# Mutating a minibinder against Onchocercidae major sperm protein

The target was major sperm protein from Onchocercidae.

Target sequence: MDWAMGKEMSGDTSANVPGKLSTVIPTGKSIFNEEMKEATFKEQEQNTQENIGLTDEKEEQELTLEPKNLRWNGEGGYQTVQLRNITKDRLAIKAKCSDNQLYRVNPVFGFIDPGEELKVDIMRRKAVPKVDKMIFVSVRANKDDIFPKPLFKRSKDSQKMAMLPLLIARAI

Starting binder: NEEDEKEMIKIIKKMVKIIKKGGGNLSDKDKKELMKYIKKLAKKYGKTRAMFALVDAMIKVFSPKEQEALVDLMDKYFDQ

Backbone model:
């Protein structure tokens, strides 16, 4: 609500579902598939309160992304992004996307130990280029946690977000 | 906060009007005006928050052609 951008810009259709059709291998770490896309736009609604993933108070960003954005032409294909856990704690990760019919991601769920990286594979179908986003939600995990998905049923106040813009590449 | 949000939305609405008027075909005058708004958003709210707000606006409001035009301008500013 607080991130609503007025009438034409508000649409909160960032609803999407990560990788139900993941083409990659969901190892035991990436057992995936629950939805939850729903809160996506609210999380970015005002860039404020819920300035989720974007708050100024986040001096302690939990993840860094390399690259910081991806570009796609109409042919689609495969690209990767590396998520680095820059905290001192283990993190569980959940991937969300603004268009789950167009993109697949692997893994959808995973763990990243302190200081380590997780390679995330992203595939885009052939389609007219358009802007989308992927959101990586993180939450603290214990060393003994086995599955990451249940950890996201906890308080949303403990969840942090990092956005990966999925931008348009110019035609060559 | 809520006042910041209203101001950000106001700037973005002005950008939407410019971009929609030409359907993504931006004159040099339009490009200069849009660049001023991009800089204003980035200066007031930070580059990251401005980028994310523009991404959200593009997803919700713009056609692919309109998005491409704005992305080209954003590349010129945010890659600096």
């Amino acid at each position: 609500m607080d991130w609503a951008m007025g009438k034409e810009m508000s649409g909160d259709t960032s609803a999407n579902v990560p990788g139900k059709l993941s083409t990659v291998i969901p190892t035991g770490k990436s057992i995936f598939n629950e939805e939850m896309k729903e809160a996506t736009f609210k999380e970015q609604e005002q860039n404020t309160q819920e300035n989720i993933g974007l708050t100024d108070e986040k001096e302690e960003q939990e993840l860094t992304l390399e690259p910081k954005n991806l570009r796609w032409n109409g042919e689609g294909g495969y690209q990767t992004v590396q998520l680095r856990n820059i905290t001192k704690d283990r993190l569980a990760i959940k991937a969300k996307c603004s268009d789950n019919q167009l993109y697949r991601v692997n893994p959808v769920f995973g763990f990243i130990d302190p200081g380590e990286e997780l390679k995330v594979d992203i595939m885009r179908r052939k389609a007219v280029p358009k802007v989308d986003k992927m959101i990586f939600v993180s939450v603290r995990a214990n060393k003994d946690d086995i599955f990451p998905k249940p950890l996201f049923k906890r308080s949303k106040d403990s969840q942090k977000m990092a956005m990966l813009p999925l931008l348009i590449a110019r035609a060559i | 906060n809520e006042e910041d949000e209203k101001e950000m939305i106001k700037i973005i609405k002005k950008m939407v009007k410019i971009i929609k008027k030409g359907g993504g075909n931006l004159s040099d005058k339009d490009k200069k005006e849009l660049m001023k708004y991009i800089k204003k958003l980035a200066k007031k709210y930070g580059k990251t928050r401005a980028m994310f707000a523009l991404v959200d606006a593009m997803i919700k409001v713009f056609s692919p052609k309109e998005q491409e035009a704005l992305v080209d301008l954003m590349d010129k500013y945010f890659d600096q």

Every structure and outcome here is a computed prediction, with no affinity measurements behind it.

## The target's Val128–Val131 loop and its surroundings

The first candidate, P64D, was far inferior to the starting design by the score. Binder Pro64, in helix 4, had rested against target Val128, and with aspartate the complex could not be modelled reliably. Trading a rigid, nonpolar ring for a charge probably suited that valine poorly.

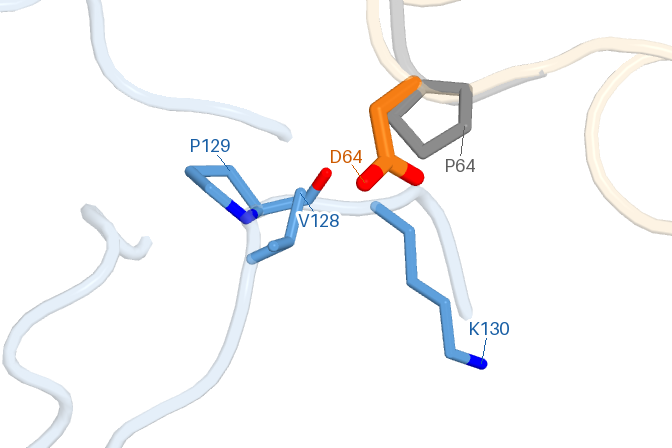
P64D overlaid on the earlier pose near target Val128, Pro129 and Lys130, with the old side chain gray, the new one orange and target residues blue. Here and below, any dashes link polar atoms that lie close in one sampled model; the discussion ignores those that don't recur across predictions.

I9V with Q67N was predicted to impair binding severely, leaving no dependable pose. Binder Ile9 had no consistent partner, whereas Gln67 had touched target Lys130 and Val131 and hydrogen-bonded to the Val131 backbone. The shorter asparagine may not have reached that backbone, though neither mutation was tested alone.

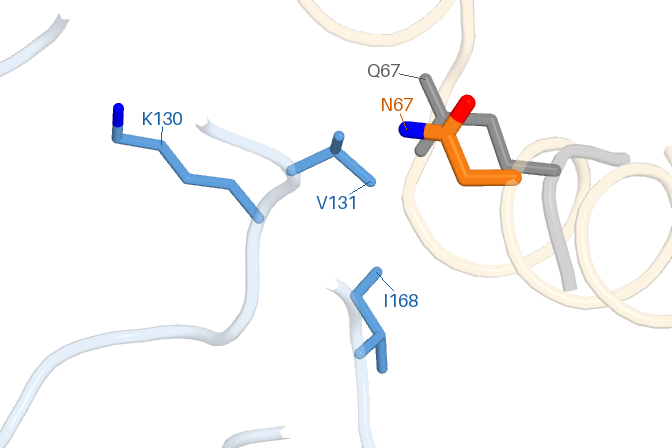
Q67N beside target Lys130, Val131 and Ile168.

With I9V, R49L, M58H and D72N together, the modelled interface deteriorated sharply and the binder's placement became uncertain. Binder Met58 had lain against target Val131, Asp72 had grazed target Arg170, and Ile9 and Arg49 had no regular contacts. A polar histidine beside the valine was one possible cause among several.

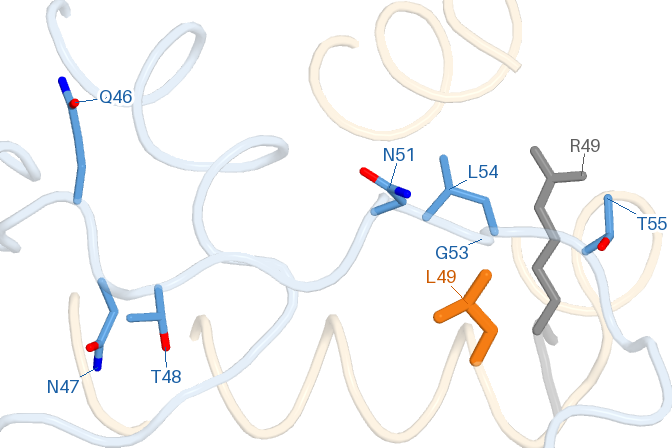
R49L with target Gln46, Asn47, Thr48 and Leu54.

M58A alone scored about level with the starting design, which remained the baseline. The pose shifted, and binder Ala58 still met target Val131, suggesting that methionine's length was dispensable.

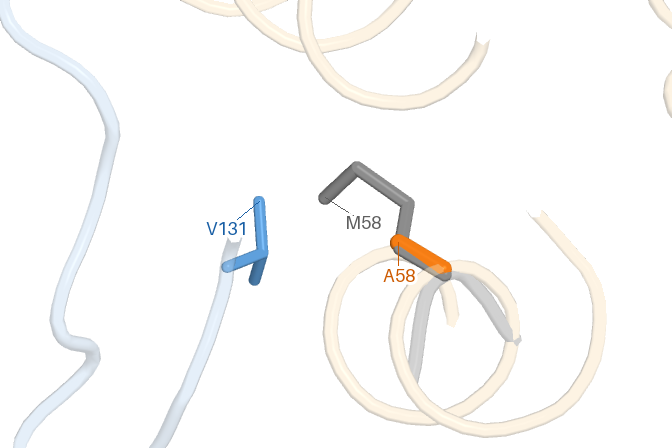
M58A beside target Val131, with the old binder overlaid on the new pose.

V71A was expected to hurt binding. Binder Val71 had only brushed target Arg71, Val131 and Ile168, yet alanine left no trustworthy pose. Such light contacts hardly explained the loss, although valine may have filled space or supported helix 4.

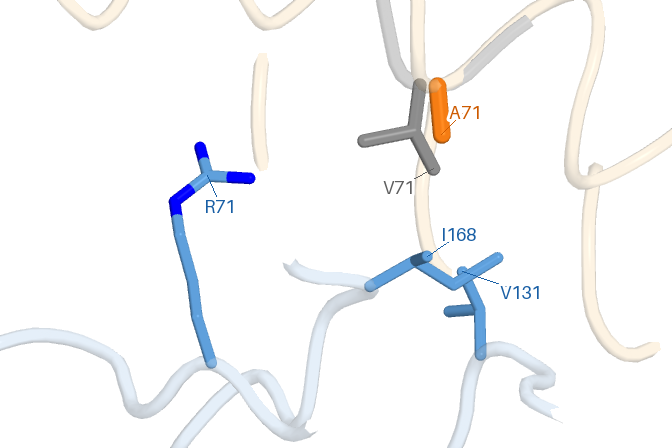
V71A among target Arg71, Val131 and Ile168.

## Helix 1 and the loop around target Gln49

E5R was predicted to improve binding and became the baseline. Binder Glu5 had no lasting target contact, while Arg5, in a shifted pose, lightly touched target Glu50, Gly53 and Leu54. Replacing a negative charge with a positive one plausibly suited this acidic loop, though no salt bridge appeared.

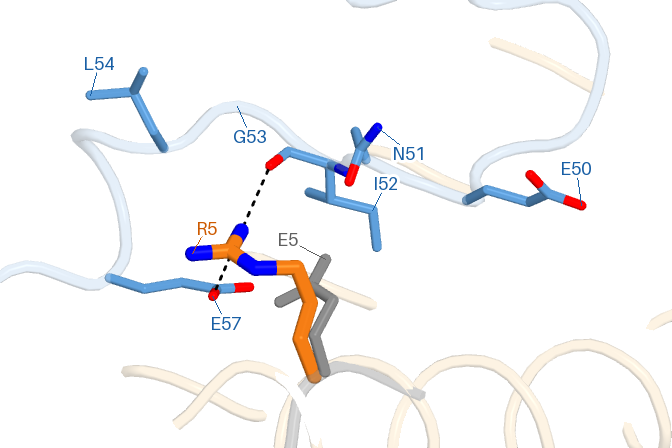
E5R near target Glu50, Gly53 and Leu54, with the old binder overlaid on the new pose.

R5W proved inferior by the score, so arginine stayed. The pose moved again, and binder Trp5 settled against target Gln49, Ile52 and Gly53. Firmer packing was apparently no substitute for a flexible, charged side chain here.

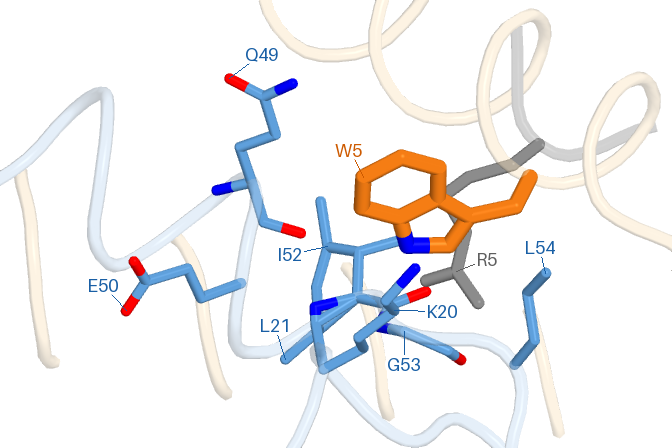
R5W beside target Gln49, Ile52 and Gly53.

## Helix 3 and the strand bearing target Met163 and Pro165

V55I made the modelled interface deteriorate greatly. Binder Val55 had sat against target Met163 and Pro165, and isoleucine kept both while adding Val131. However, the pose shifted, separating binder Phe52 from target Pro165 and binder Ile9 from target Gln49. One extra methyl group seemed too much for a snug site.

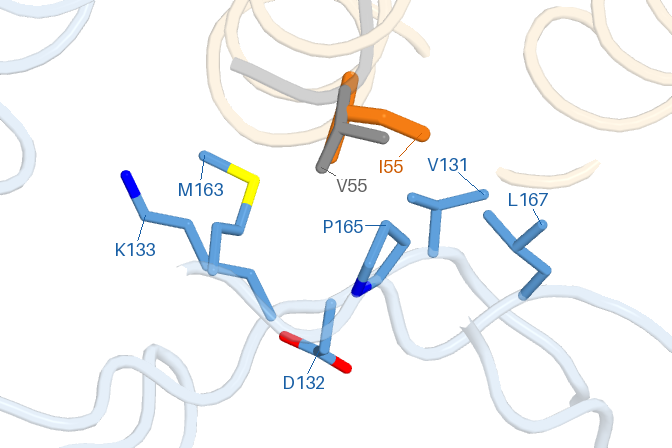
V55I among target Val131, Met163 and Pro165.

The pairing of I9V and F52N was superior by the score, and both were carried forward. Binder Phe52 had covered target Met163 and Pro165. Asn52 kept the Met163 contact and hydrogen-bonded to target Glu57, while binder Met51 gained contact with Pro165. Binder Val9 gave up isoleucine's contact with target Gln49. A small polar residue may have fitted between the hydrophobic strand and the acidic loop, but the credit could not be divided.

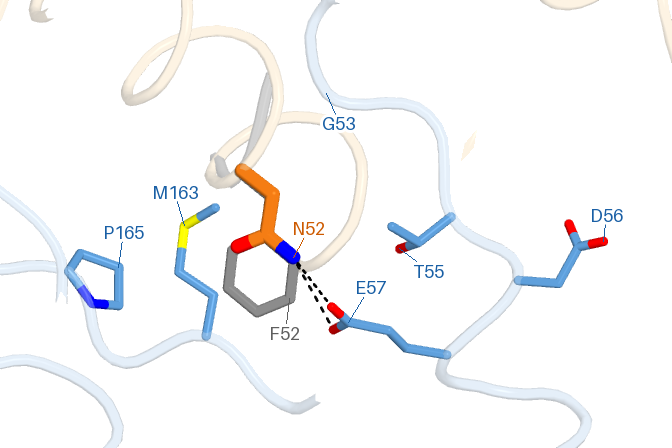
F52N with target Glu57, Met163 and Pro165.

Combining K47F, M51F, M58L and D75N was expected to hurt badly, and no credible pose emerged. In the baseline, binder Met51 had contacted target Pro165 and Leu167, Met58 had met target Val131, and Asp75 had formed a salt bridge with target Arg71. Binder Lys47 had no stable partner. Crowding at position 51 or the lost charge at 75 could each have contributed.

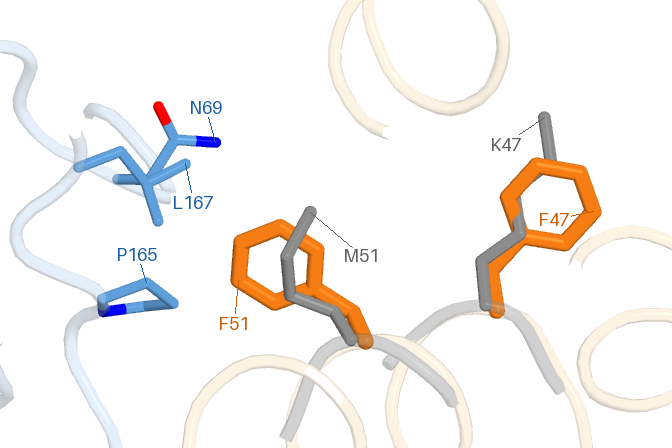
M51F and K47F overlaid on the earlier pose near target Asn69, Pro165 and Leu167.

## Target Ile168, Lys133 and the interface rim

E68F was predicted to impair binding. Binder Glu68 had just skimmed target Ile168, and phenylalanine leaned on it more fully, but binder Met51 lost target Pro165. The local hydrophobic gain may have cost a better fit elsewhere.

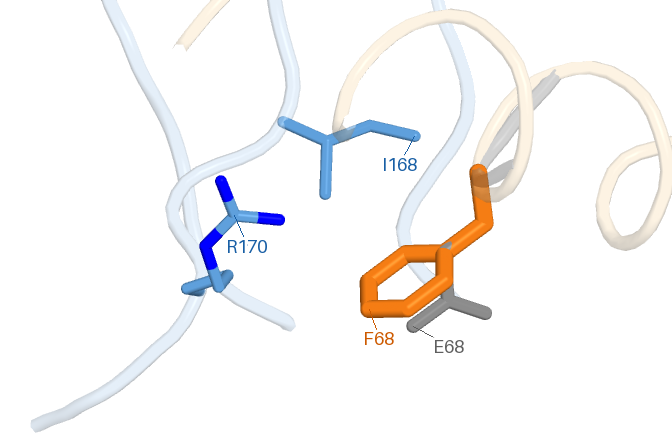
E68F near target Ile168 and Arg170, with the old binder overlaid on the new pose.

A candidate carrying T48V, N52Y, K60L and Q67Y was much inferior by the score. Binder Tyr52 exchanged the hydrogen bond to target Glu57 for one to the Met163 backbone, and also reached Thr55 and Pro165. Binder Tyr67 kept the backbone bond to target Val131 and added Lys130 and Ile168. Binder Val48 and Leu60 replaced glancing contacts with packing against target Glu57 and Asn51, respectively.

Other contacts formed along the target's Thr48–Ile52 stretch, but binder Met51 lost target Pro165, and binder Asp72 lost its salt bridge to target Arg170. The bulky tyrosines may have disturbed the fit, though no single cause was isolated.

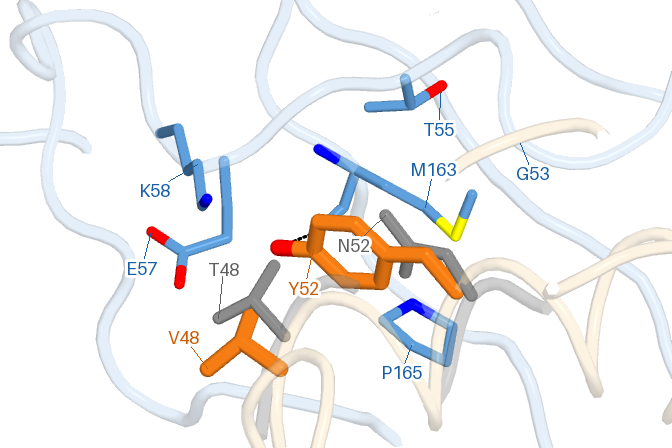
N52Y and T48V with target Thr55, Glu57, Met163 and Pro165.

With K40E, D56N, V61Y and M74I, the modelled interface improved, and all four entered the baseline. Binder Asp56 had formed a salt bridge with target Lys133, which became a hydrogen bond with Asn56. The other mutated positions had no steady contacts before or after. The pose shifted, parting binder Met51 from target Pro165 and binder Asp79 from target Arg71. These contacts did not explain the gain, but suggested that Lys133 could accept a neutral partner.

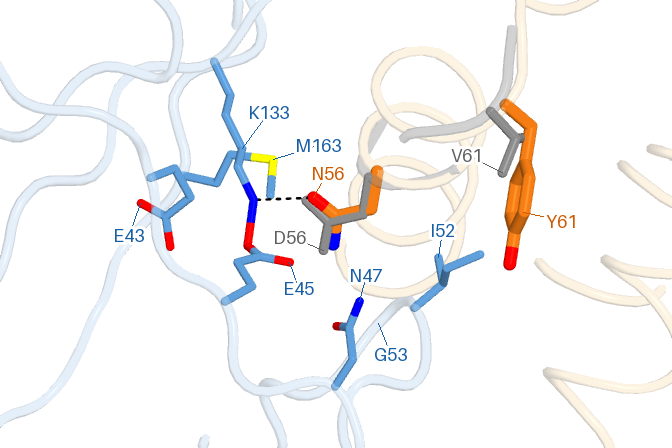
D56N and V61Y with target Glu45, Ile52, Lys133 and Met163.

R5M, I12L, A53R and E68Q were together expected to hurt binding. Binder Met5 lost arginine's contact with target Gln49, and position 12 stayed off the interface. Binder Arg53, unlike alanine, reached target Ile52 and formed a salt bridge with target Asp56, while Gln68 sat more closely against target Ile168. The shifted pose also brought binder Pro64 to target Lys130 and binder Asp79 to target Arg170. Losing Arg5 may have outweighed these additions, consistent with the tryptophan result.

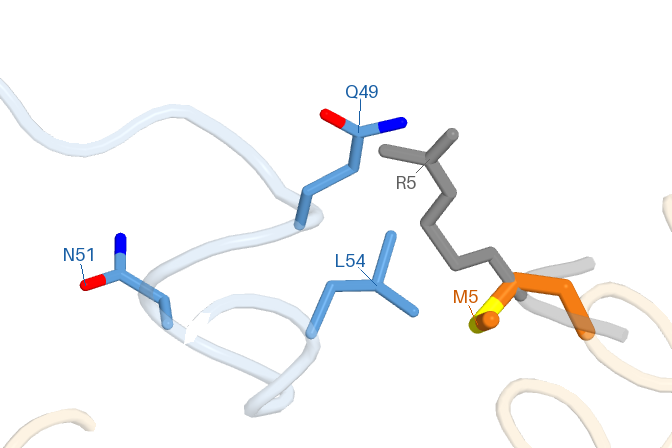
R5M near target Gln49, Asn51 and Leu54.

Y45F left predicted binding essentially unchanged and was not kept. Neither ring at this position in binder helix 2 engaged the target. In the shifted pose, binder Arg5 and Met8 reached target Leu54 and binder Met51 regained target Pro165, with no net benefit.

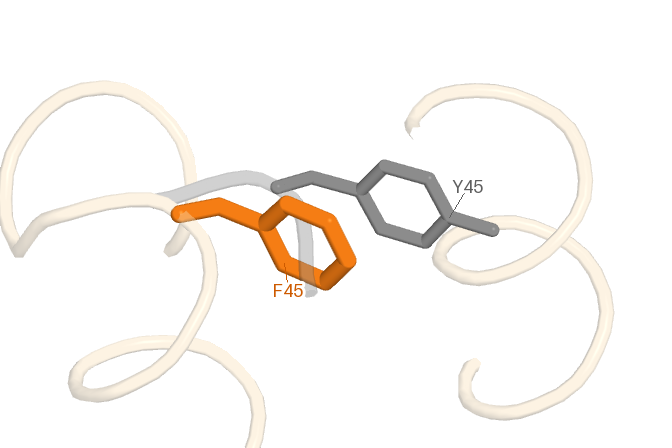
Y45F, with no target residue close enough to be drawn.

N56H with I59F was predicted to impair binding drastically, and the model found no convincing arrangement. Binder Asn56 had hydrogen-bonded to target Lys133, and Ile59 had nestled against target Val131, Asp132 and Lys133. Two larger rings probably overcrowded that patch, though either might have been responsible.

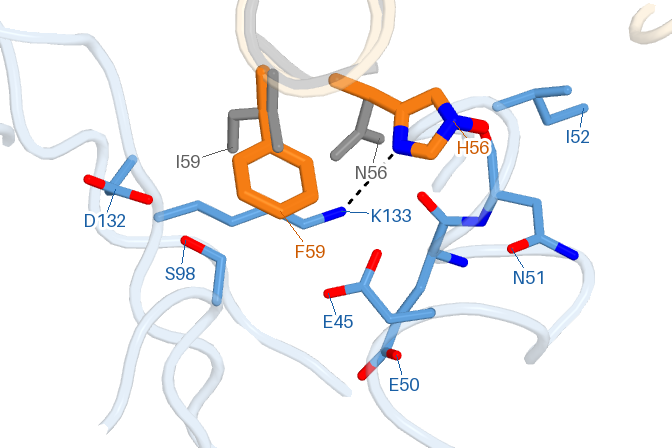
N56H and I59F near target Ser98, Asp132 and Lys133.

## What the target wants from a binder

The best design carried E5R, I9V, K40E, F52N, D56N, V61Y and M74I. It was far superior to the start by the score, and its interface was modelled with confidence.

Final binder: NEEDRKEMVKIIKKMVKIIKKGGGNLSDKDKKELMKYIKELAKKYGKTRAMNALVNAMIKYFSPKEQEALVDLIDKYFDQ

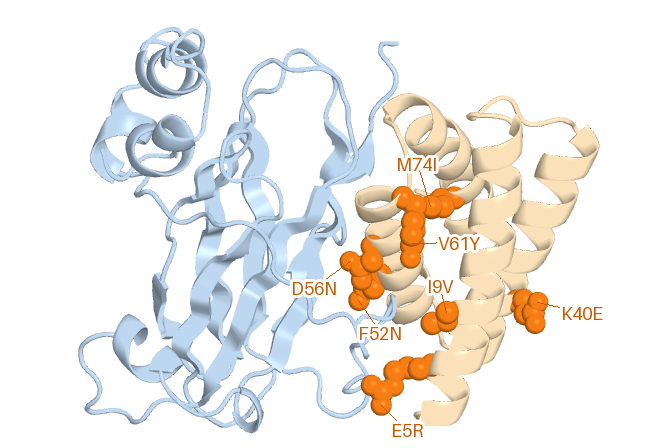
The whole final complex, with the target pale blue, the binder pale orange and side chains that differ from the start as orange spheres.

The predictions favored compact nonpolar side chains at the core: binder Val55 against target Met163 and Pro165, Ile59 against target Val131–Lys133, and Pro64 against target Val128. Binder Val71 was worth keeping despite its light contact, while position 58 accepted methionine or alanine beside target Val131.

Polar residues surrounded that core. Binder Gln67 bonded to the target's Val131 backbone, Asn56 to target Lys133 and Gln80 to target Asn69, while Asp75 paired with target Arg71 and Asn52 lay against target Met163. Support for these came from the modelled contacts and combined mutations. Single mutations did favor arginine over glutamate or tryptophan at binder position 5, beside target Gln49. Binder Arg49 touched target Asp56 but sat close to the like charge of target Lys58.

The predictions argued against aspartate at binder position 64, alanine at 71, and added bulk at 55 or 68. Larger rings at 51, 56, 59 and 67 were also suspect, though only tested in combination. Extra contacts alone were a poor guide, since several candidates gained them and still scored lower.